Student: What surface does this 89-residue minibinder cover on its target, a peptidyl-prolyl cis-trans isomerase from a Saprospiraceae bacterium?

Target: MSKTVTFLMIIVSIGWGCKSEKSSAKITSIKLSIPTIQEDEVIARCSPWLADQIDSDVARQQNEVVNYIIDKKWDLQMGSGGIFYHIIAAGEDLKASWGTRVSVHYNGYDLEGNVFDSSYKRAQSFKFYVGNVIPGWNQALPLLGKGGKAFFLIPAYLAYADEGFMDLVPPGQHLIFYIELIEILD

Starting binder: MLDKEGAYVLELKFFSKKAANHFLEELNEEIEEAELEDLIEVEAEPIDEEGEKFRVRIFFSKEAYDFIRDILSPYKQRKVNEEELEEEE

Here is the predicted structure of the unmutated complex.
Amino acid sequence: MSKTVTFLMIIVSIGWGCKSEKSSAKITSIKLSIPTIQEDEVIARCSPWLADQIDSDVARQQNEVVNYIIDKKWDLQMGSGGIFYHIIAAGEDLKASWGTRVSVHYNGYDLEGNVFDSSYKRAQSFKFYVGNVIPGWNQALPLLGKGGKAFFLIPAYLAYADEGFMDLVPPGQHLIFYIELIEILD
Amino acid sequence: MLDKEGAYVLELKFFSKKAANHFLEELNEEIEEAELEDLIEVEAEPIDEEGEKFRVRIFFSKEAYDFIRDILSPYKQRKVNEEELEEEE
């Protein structure tokens, strides 16, 4: 039984000439740029997030990340599931939700701001169902509507954990993502 | 033809048949467009009684390593070891 092969993603050329101006600007301009706040303010905000007892790997990683946030004086909020975030733009009122398909652009950074992965470099948004990606993303996407933009600091246990990911992410690596929600697809 | 005993193996899980089907359709289209069919094999099977949750295993040669890495980066995956494959085969 022959299948009709659709070359839409490659052969259509997707209007490279018509869209390159926007794609080029995004590829070159999105640096790790979480705003900072005053030292006494970050200590007061973040100290309650520190676990008194390190009785689990989760508590240990949370304390590592919270101490790093305090050291950098980053303007982050803690999510209920253990991610940390700075919303640049919340987007439209309709937010992504578990089980919905979305399209995003993203950069992934280590804590020093080095990019390890980028949908902008591929000039193609990434489509997925919320619920089927790393746990930190599954928590992050419902904070955004169409056009939403944010930085997310994700402890390793909510990313690639002790296993890491191939040659991109070493074991135990806490990560930062810039995520732009392009579209809620269904 | 891919020799599964020498291949890399990654496993993903999907919470619904719909999500698994969309992933498989897109993955197969990209494999075909990249002409990597001989280097990559994909297996999918239900893992719950209702047939709604799916396990997808992707077998690939080292020549397809960068391709698989770049496509799967945001997904939660794990490596499948040789003992698991031997017990199932």

Tutor: It covers an aromatic pocket lined by the target's Y106, F126, W137 and Y160. On one side lie R101, Y129 and N132, and on the other a loop carrying F165, M166 and D167. All structures and outcomes here are computed, with no affinity measurements behind them.

Student: Each variant is compared with the reference, the best design so far. The binder's L72 grazes target F165, while S73 hydrogen-bonds to D117 and Y160's backbone and rests against F165. How would L72F/S73F change engagement?

Tutor: It weakens predicted engagement. F72 makes no lasting contact. F73 nestles among Y106, F116, Y160 and F177 but gives up serine's hydrogen bonds, and binder F15 loses G99 and Y129. The extra bulk may disturb the fit, though either replacement could be responsible.

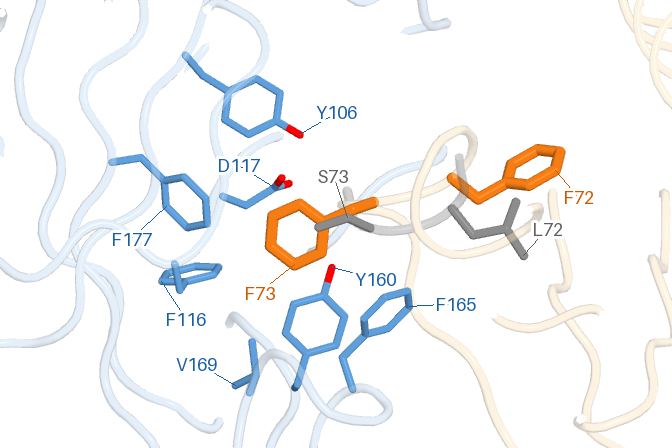
L72F/S73F near target Y106, D117, Y160 and F165, with old side chains gray, new ones orange and target residues blue. These views use one predicted model apiece and draw its polar contacts as dashes; the text counts only contacts that most of the models share.

Student: Binder P74 sits against Y106, F126 and W137, with a backbone hydrogen bond to I134. Weaker or stronger with P74Y?

Tutor: Much weaker, by prediction, with no reliable placement on the target. Proline's compact, rigid ring probably fits the pocket and shapes the loop in a way tyrosine cannot.

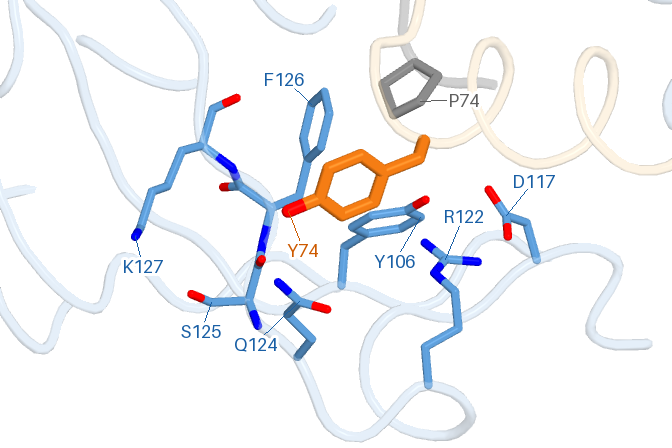
P74Y overlaid on the reference pose, near target Y106, D117 and F126.

Student: Binder Y75 contacts F126, N132 and V133, and K76 brushes several residues, including N132 and Y160. Is Y75L/K76I beneficial, detrimental or neutral?

Tutor: Strongly detrimental in the model. The binder shifts: L75 takes over P74's contacts, P74 moves toward D117 and Y160, and I76 touches little. Binder Y65 loses its hydrogen bond to D167. The loop seems to slip out of register.

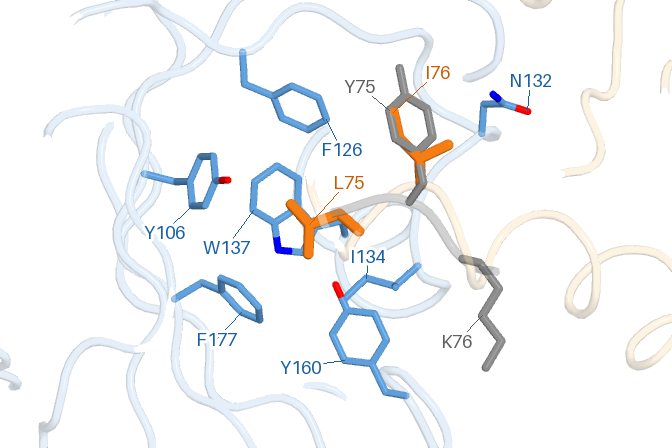
Y75L/K76I near target Y106, F126, I134 and W137.

Student: Binder H22 leans on Y129 and hydrogen-bonds to it, while E33 has no stable target contact. Is H22N/E33L an upgrade?

Tutor: No, more of a predicted sidegrade, so the reference stays. N22 still touches Y129 and hydrogen-bonds to R101 instead, while L33 remains uninvolved. One polar contact plausibly substitutes for another.

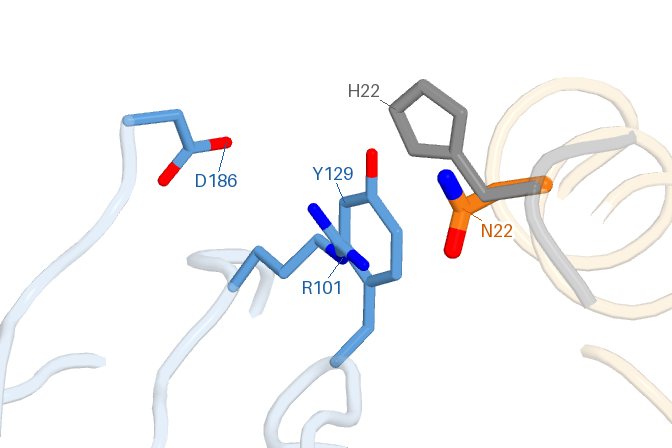
H22N near target R101, Y129 and D186.

Student: Binder F14 lies against N132, and E26 forms a salt bridge with R101. Does F14S/E26Q compromise binding?

Tutor: Yes, predicted binding suffers badly, and no dependable complex emerges. Serine removes a large ring that may also support the binder's fold, while glutamine removes a charge. This pair cannot separate the two effects.

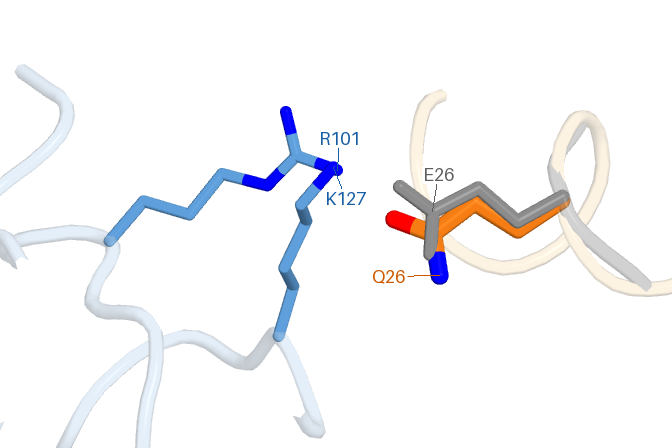
E26Q overlaid on the reference pose, near target R101 and K127.

Student: How would S73H change engagement, given serine's hydrogen bonds to D117 and Y160?

Tutor: It weakens modelled engagement. H73 keeps both partners and adds a hydrogen bond to Y106, but binder K79 loses its bond to E163. Both larger residues at 73 gain contacts in variants that fare worse, suggesting that a small side chain fits best.

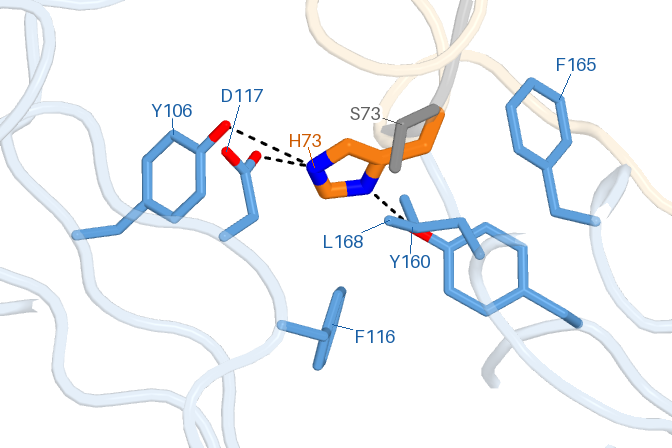
S73H near target Y106, D117, Y160 and F165.

Student: Binder N28, in the first helix, makes no persistent target contact. Weaker or stronger with N28Y?

Tutor: Stronger, by prediction, and N28Y joins the reference. Y28 makes no persistent contact either, so the interface doesn't explain the gain. An effect on the binder's own fold is possible.

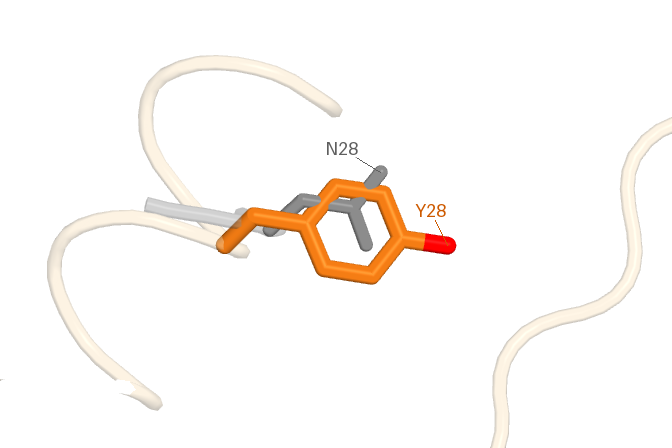
N28Y, with no target residue close enough to draw.

Student: Binder Y65 lies against M166 and D167, hydrogen-bonding to the latter's backbone, and Y75 now contacts F126 and N132. Which label suits Y65G/Y75E: beneficial, detrimental or neutral?

Tutor: Severely detrimental, as computed, leaving the binding arrangement uncertain. Glycine removes a side chain and can loosen a helix, while glutamate brings charge to an aromatic surface. Either could do the damage.

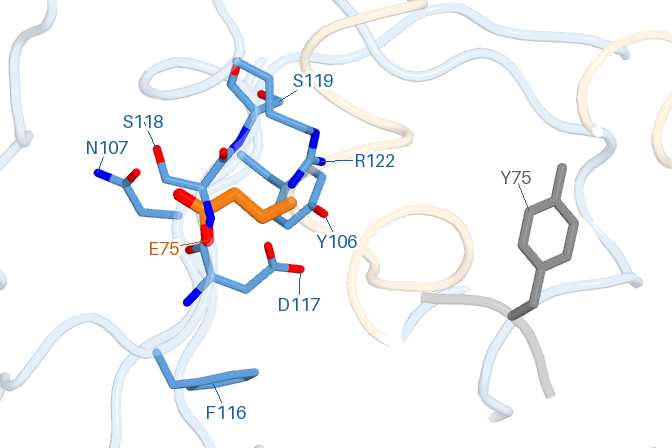
Y75E overlaid on the reference pose, near target Y106, D117 and R122.

Student: Binder L10 only skims F165 and M166, while E26 pairs with R101. Is L10I/E26R an upgrade?

Tutor: No, a predicted sidegrade, and it isn't kept. I10 settles against M166, R26 has no lasting partner, and binder H22 trades its hydrogen bond to Y129 for one to K127's backbone. The salt bridge seems dispensable, unless I10 compensates.

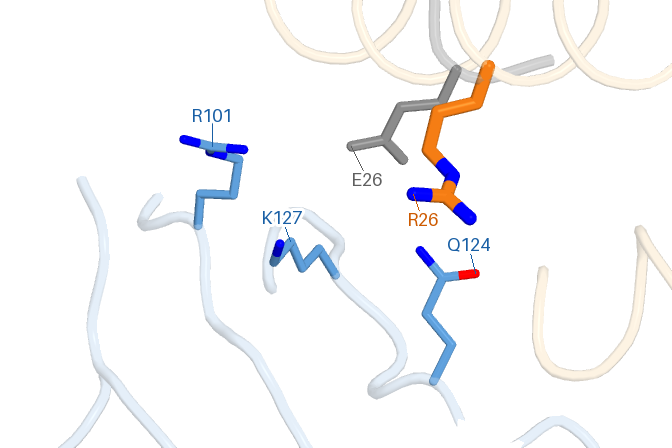
E26R near target R101, Q124 and K127.

Student: Does L72Y/P74F compromise binding? Binder L72 has slight contact with F165, and P74 occupies the aromatic pocket.

Tutor: Yes, predicted binding falls sharply, with no trustworthy docked structure. L72Y may contribute, but the result echoes P74Y: a large aromatic seems a poor substitute for this proline.

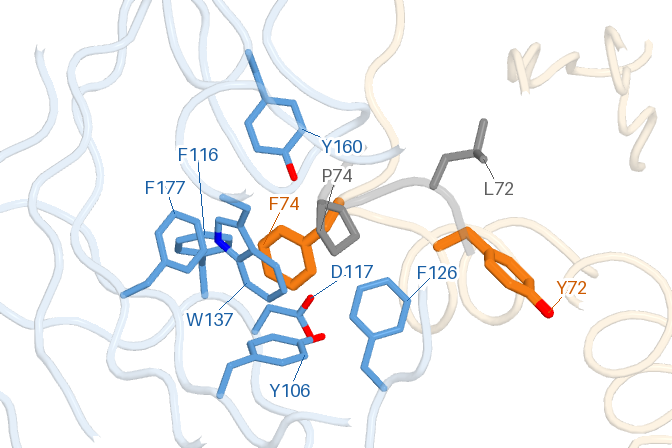
L72Y/P74F near target Y106, F126, W137 and Y160.

Student: Binder E32 has no regular contact with the target. How would E32F change engagement?

Tutor: It weakens computed engagement. F32 has no partner either. Elsewhere, binder L10 gains M166 and Y75 gains V133, while K76 loses a backbone hydrogen bond to N132. These indirect changes offer no clear explanation.

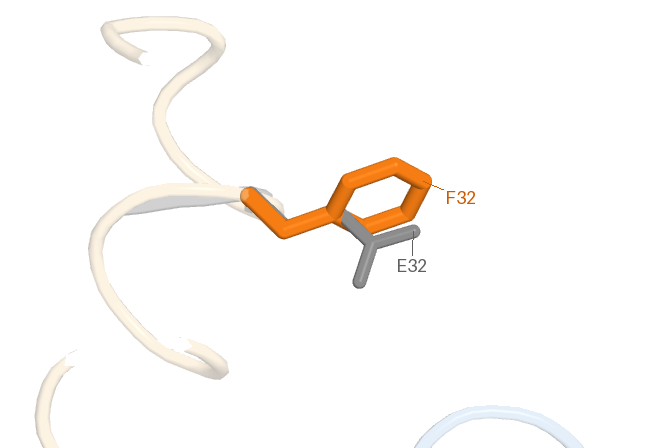
E32F with the old binder overlaid on the new pose, and no target residue close enough to draw.

Student: Binder K13 hydrogen-bonds to N132 through the backbone, and E26 has its salt bridge to R101. Weaker or stronger with K13L/E26Q?

Tutor: Weaker, the model says. L13 preserves the backbone bond, Q26 merely brushes R101 and K127, and binder H22 loses its hydrogen bond to Y129. Yet L10I/E26R loses that bond and the salt bridge without a net cost, so the cause is unclear.

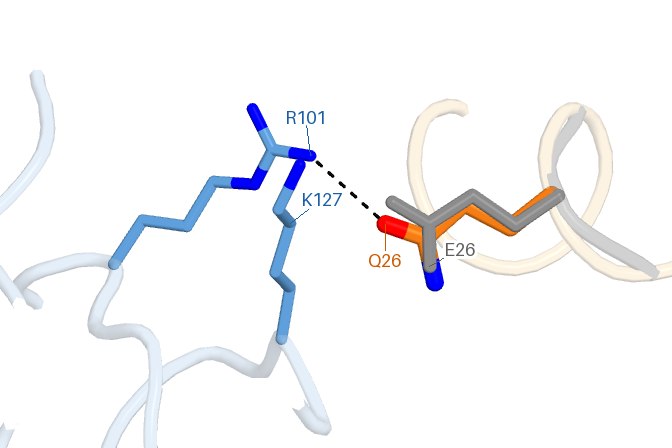
E26Q near target R101 and K127.

Student: Binder F60 rests on M166. Would you label F60Y beneficial, detrimental or neutral?

Tutor: Neutral in the predictions, so the reference stands. Y60 also rests on M166, probably because either ring suits methionine's flexible, nonpolar side chain. Binder D66 no longer sits close to the like-charged D167, without evident benefit.

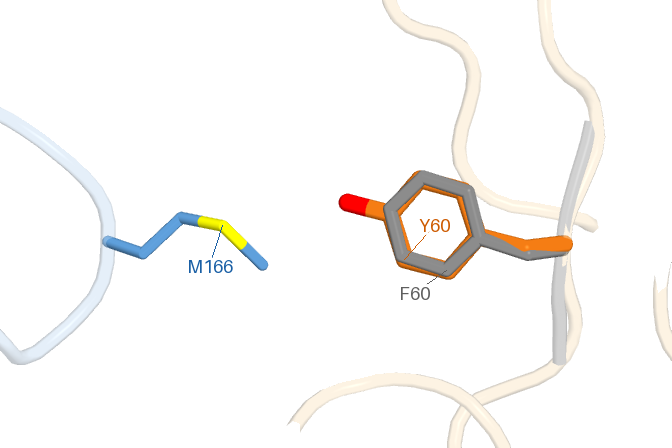
F60Y beside target M166, with the old binder overlaid on the new pose.

Student: Is Y75V an upgrade over the binder's tyrosine, which touches F126 and N132?

Tutor: No, a large predicted downgrade. V75 retains only F126, and the binder shifts. This single replacement isolates the position, and agrees with the variants carrying leucine or glutamate there. Tyrosine's long, flat side chain probably spans both target residues and holds the loop in place.

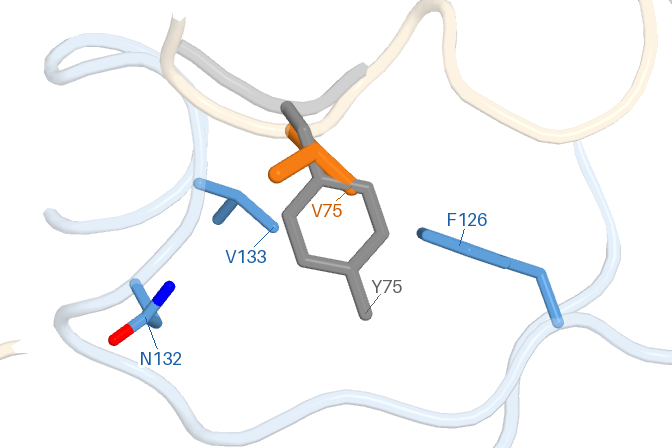
Y75V near target F126, N132 and V133, with the old binder overlaid on the new pose.

Student: Binder F60 contacts M166, and I71 just grazes F126. Does F60Y/I71K compromise binding?

Tutor: No, it's a predicted improvement, and both replacements are kept. Y60 stays on M166, K71 still only grazes F126, and binder S73 gains a hydrogen bond to Y106. Since F60Y alone is neutral, I71K appears to make the difference, at least alongside Y60. Lysine may suit this marginal position and let the helix settle better.

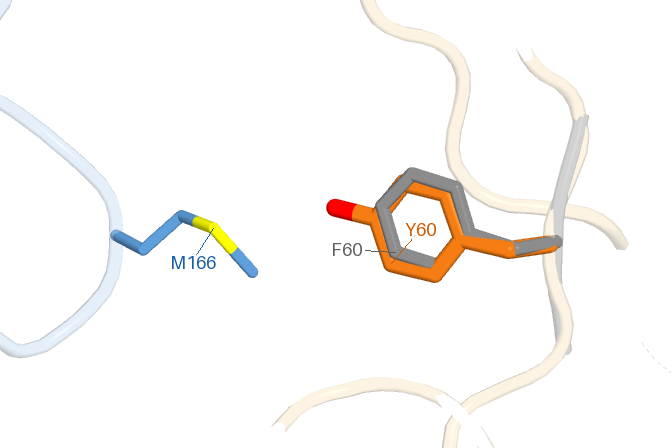
F60Y beside target M166.

Student: Which design is best overall?

Tutor: The one with N28Y/F60Y/I71K, predicted to be far better than the start, with a confidently modelled interface: MLDKEGAYVLELKFFSKKAANHFLEELYEEIEEAELEDLIEVEAEPIDEEGEKFRVRIFYSKEAYDFIRDKLSPYKQRKVNEEELEEEE

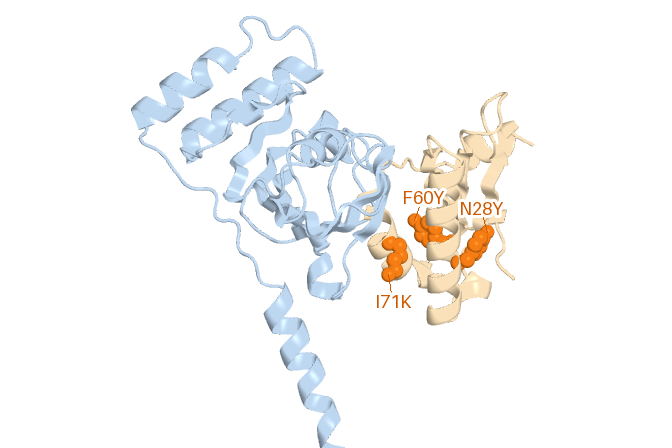
The final complex, with the target pale blue, the binder pale orange and the changed side chains as orange spheres.

Student: What does this target want from a binder?

Tutor: The predictions favor a precisely shaped stretch at the aromatic pocket: small, polar S73 bonding to Y106, D117 and Y160, compact P74 against Y106, F126 and W137, and aromatic Y75 across F126 and N132.

On one flank, the binder's Y65 and either phenylalanine or tyrosine at 60 cover M166, while R69 pairs with D167. On the other, its F14 meets N132, and F15 and a polar residue at 22 meet Y129. The binder's K18 and E26 pair with D186 and R101, though E26 looks negotiable. Several of these contacts are never tested individually.

The predictions also favor Y28 and K71, which have little or no direct target contact. They discourage bulky rings at 73 or 74, smaller side chains at 75, phenylalanine at 32, and the paired replacements that strip the ring from 14 or 65.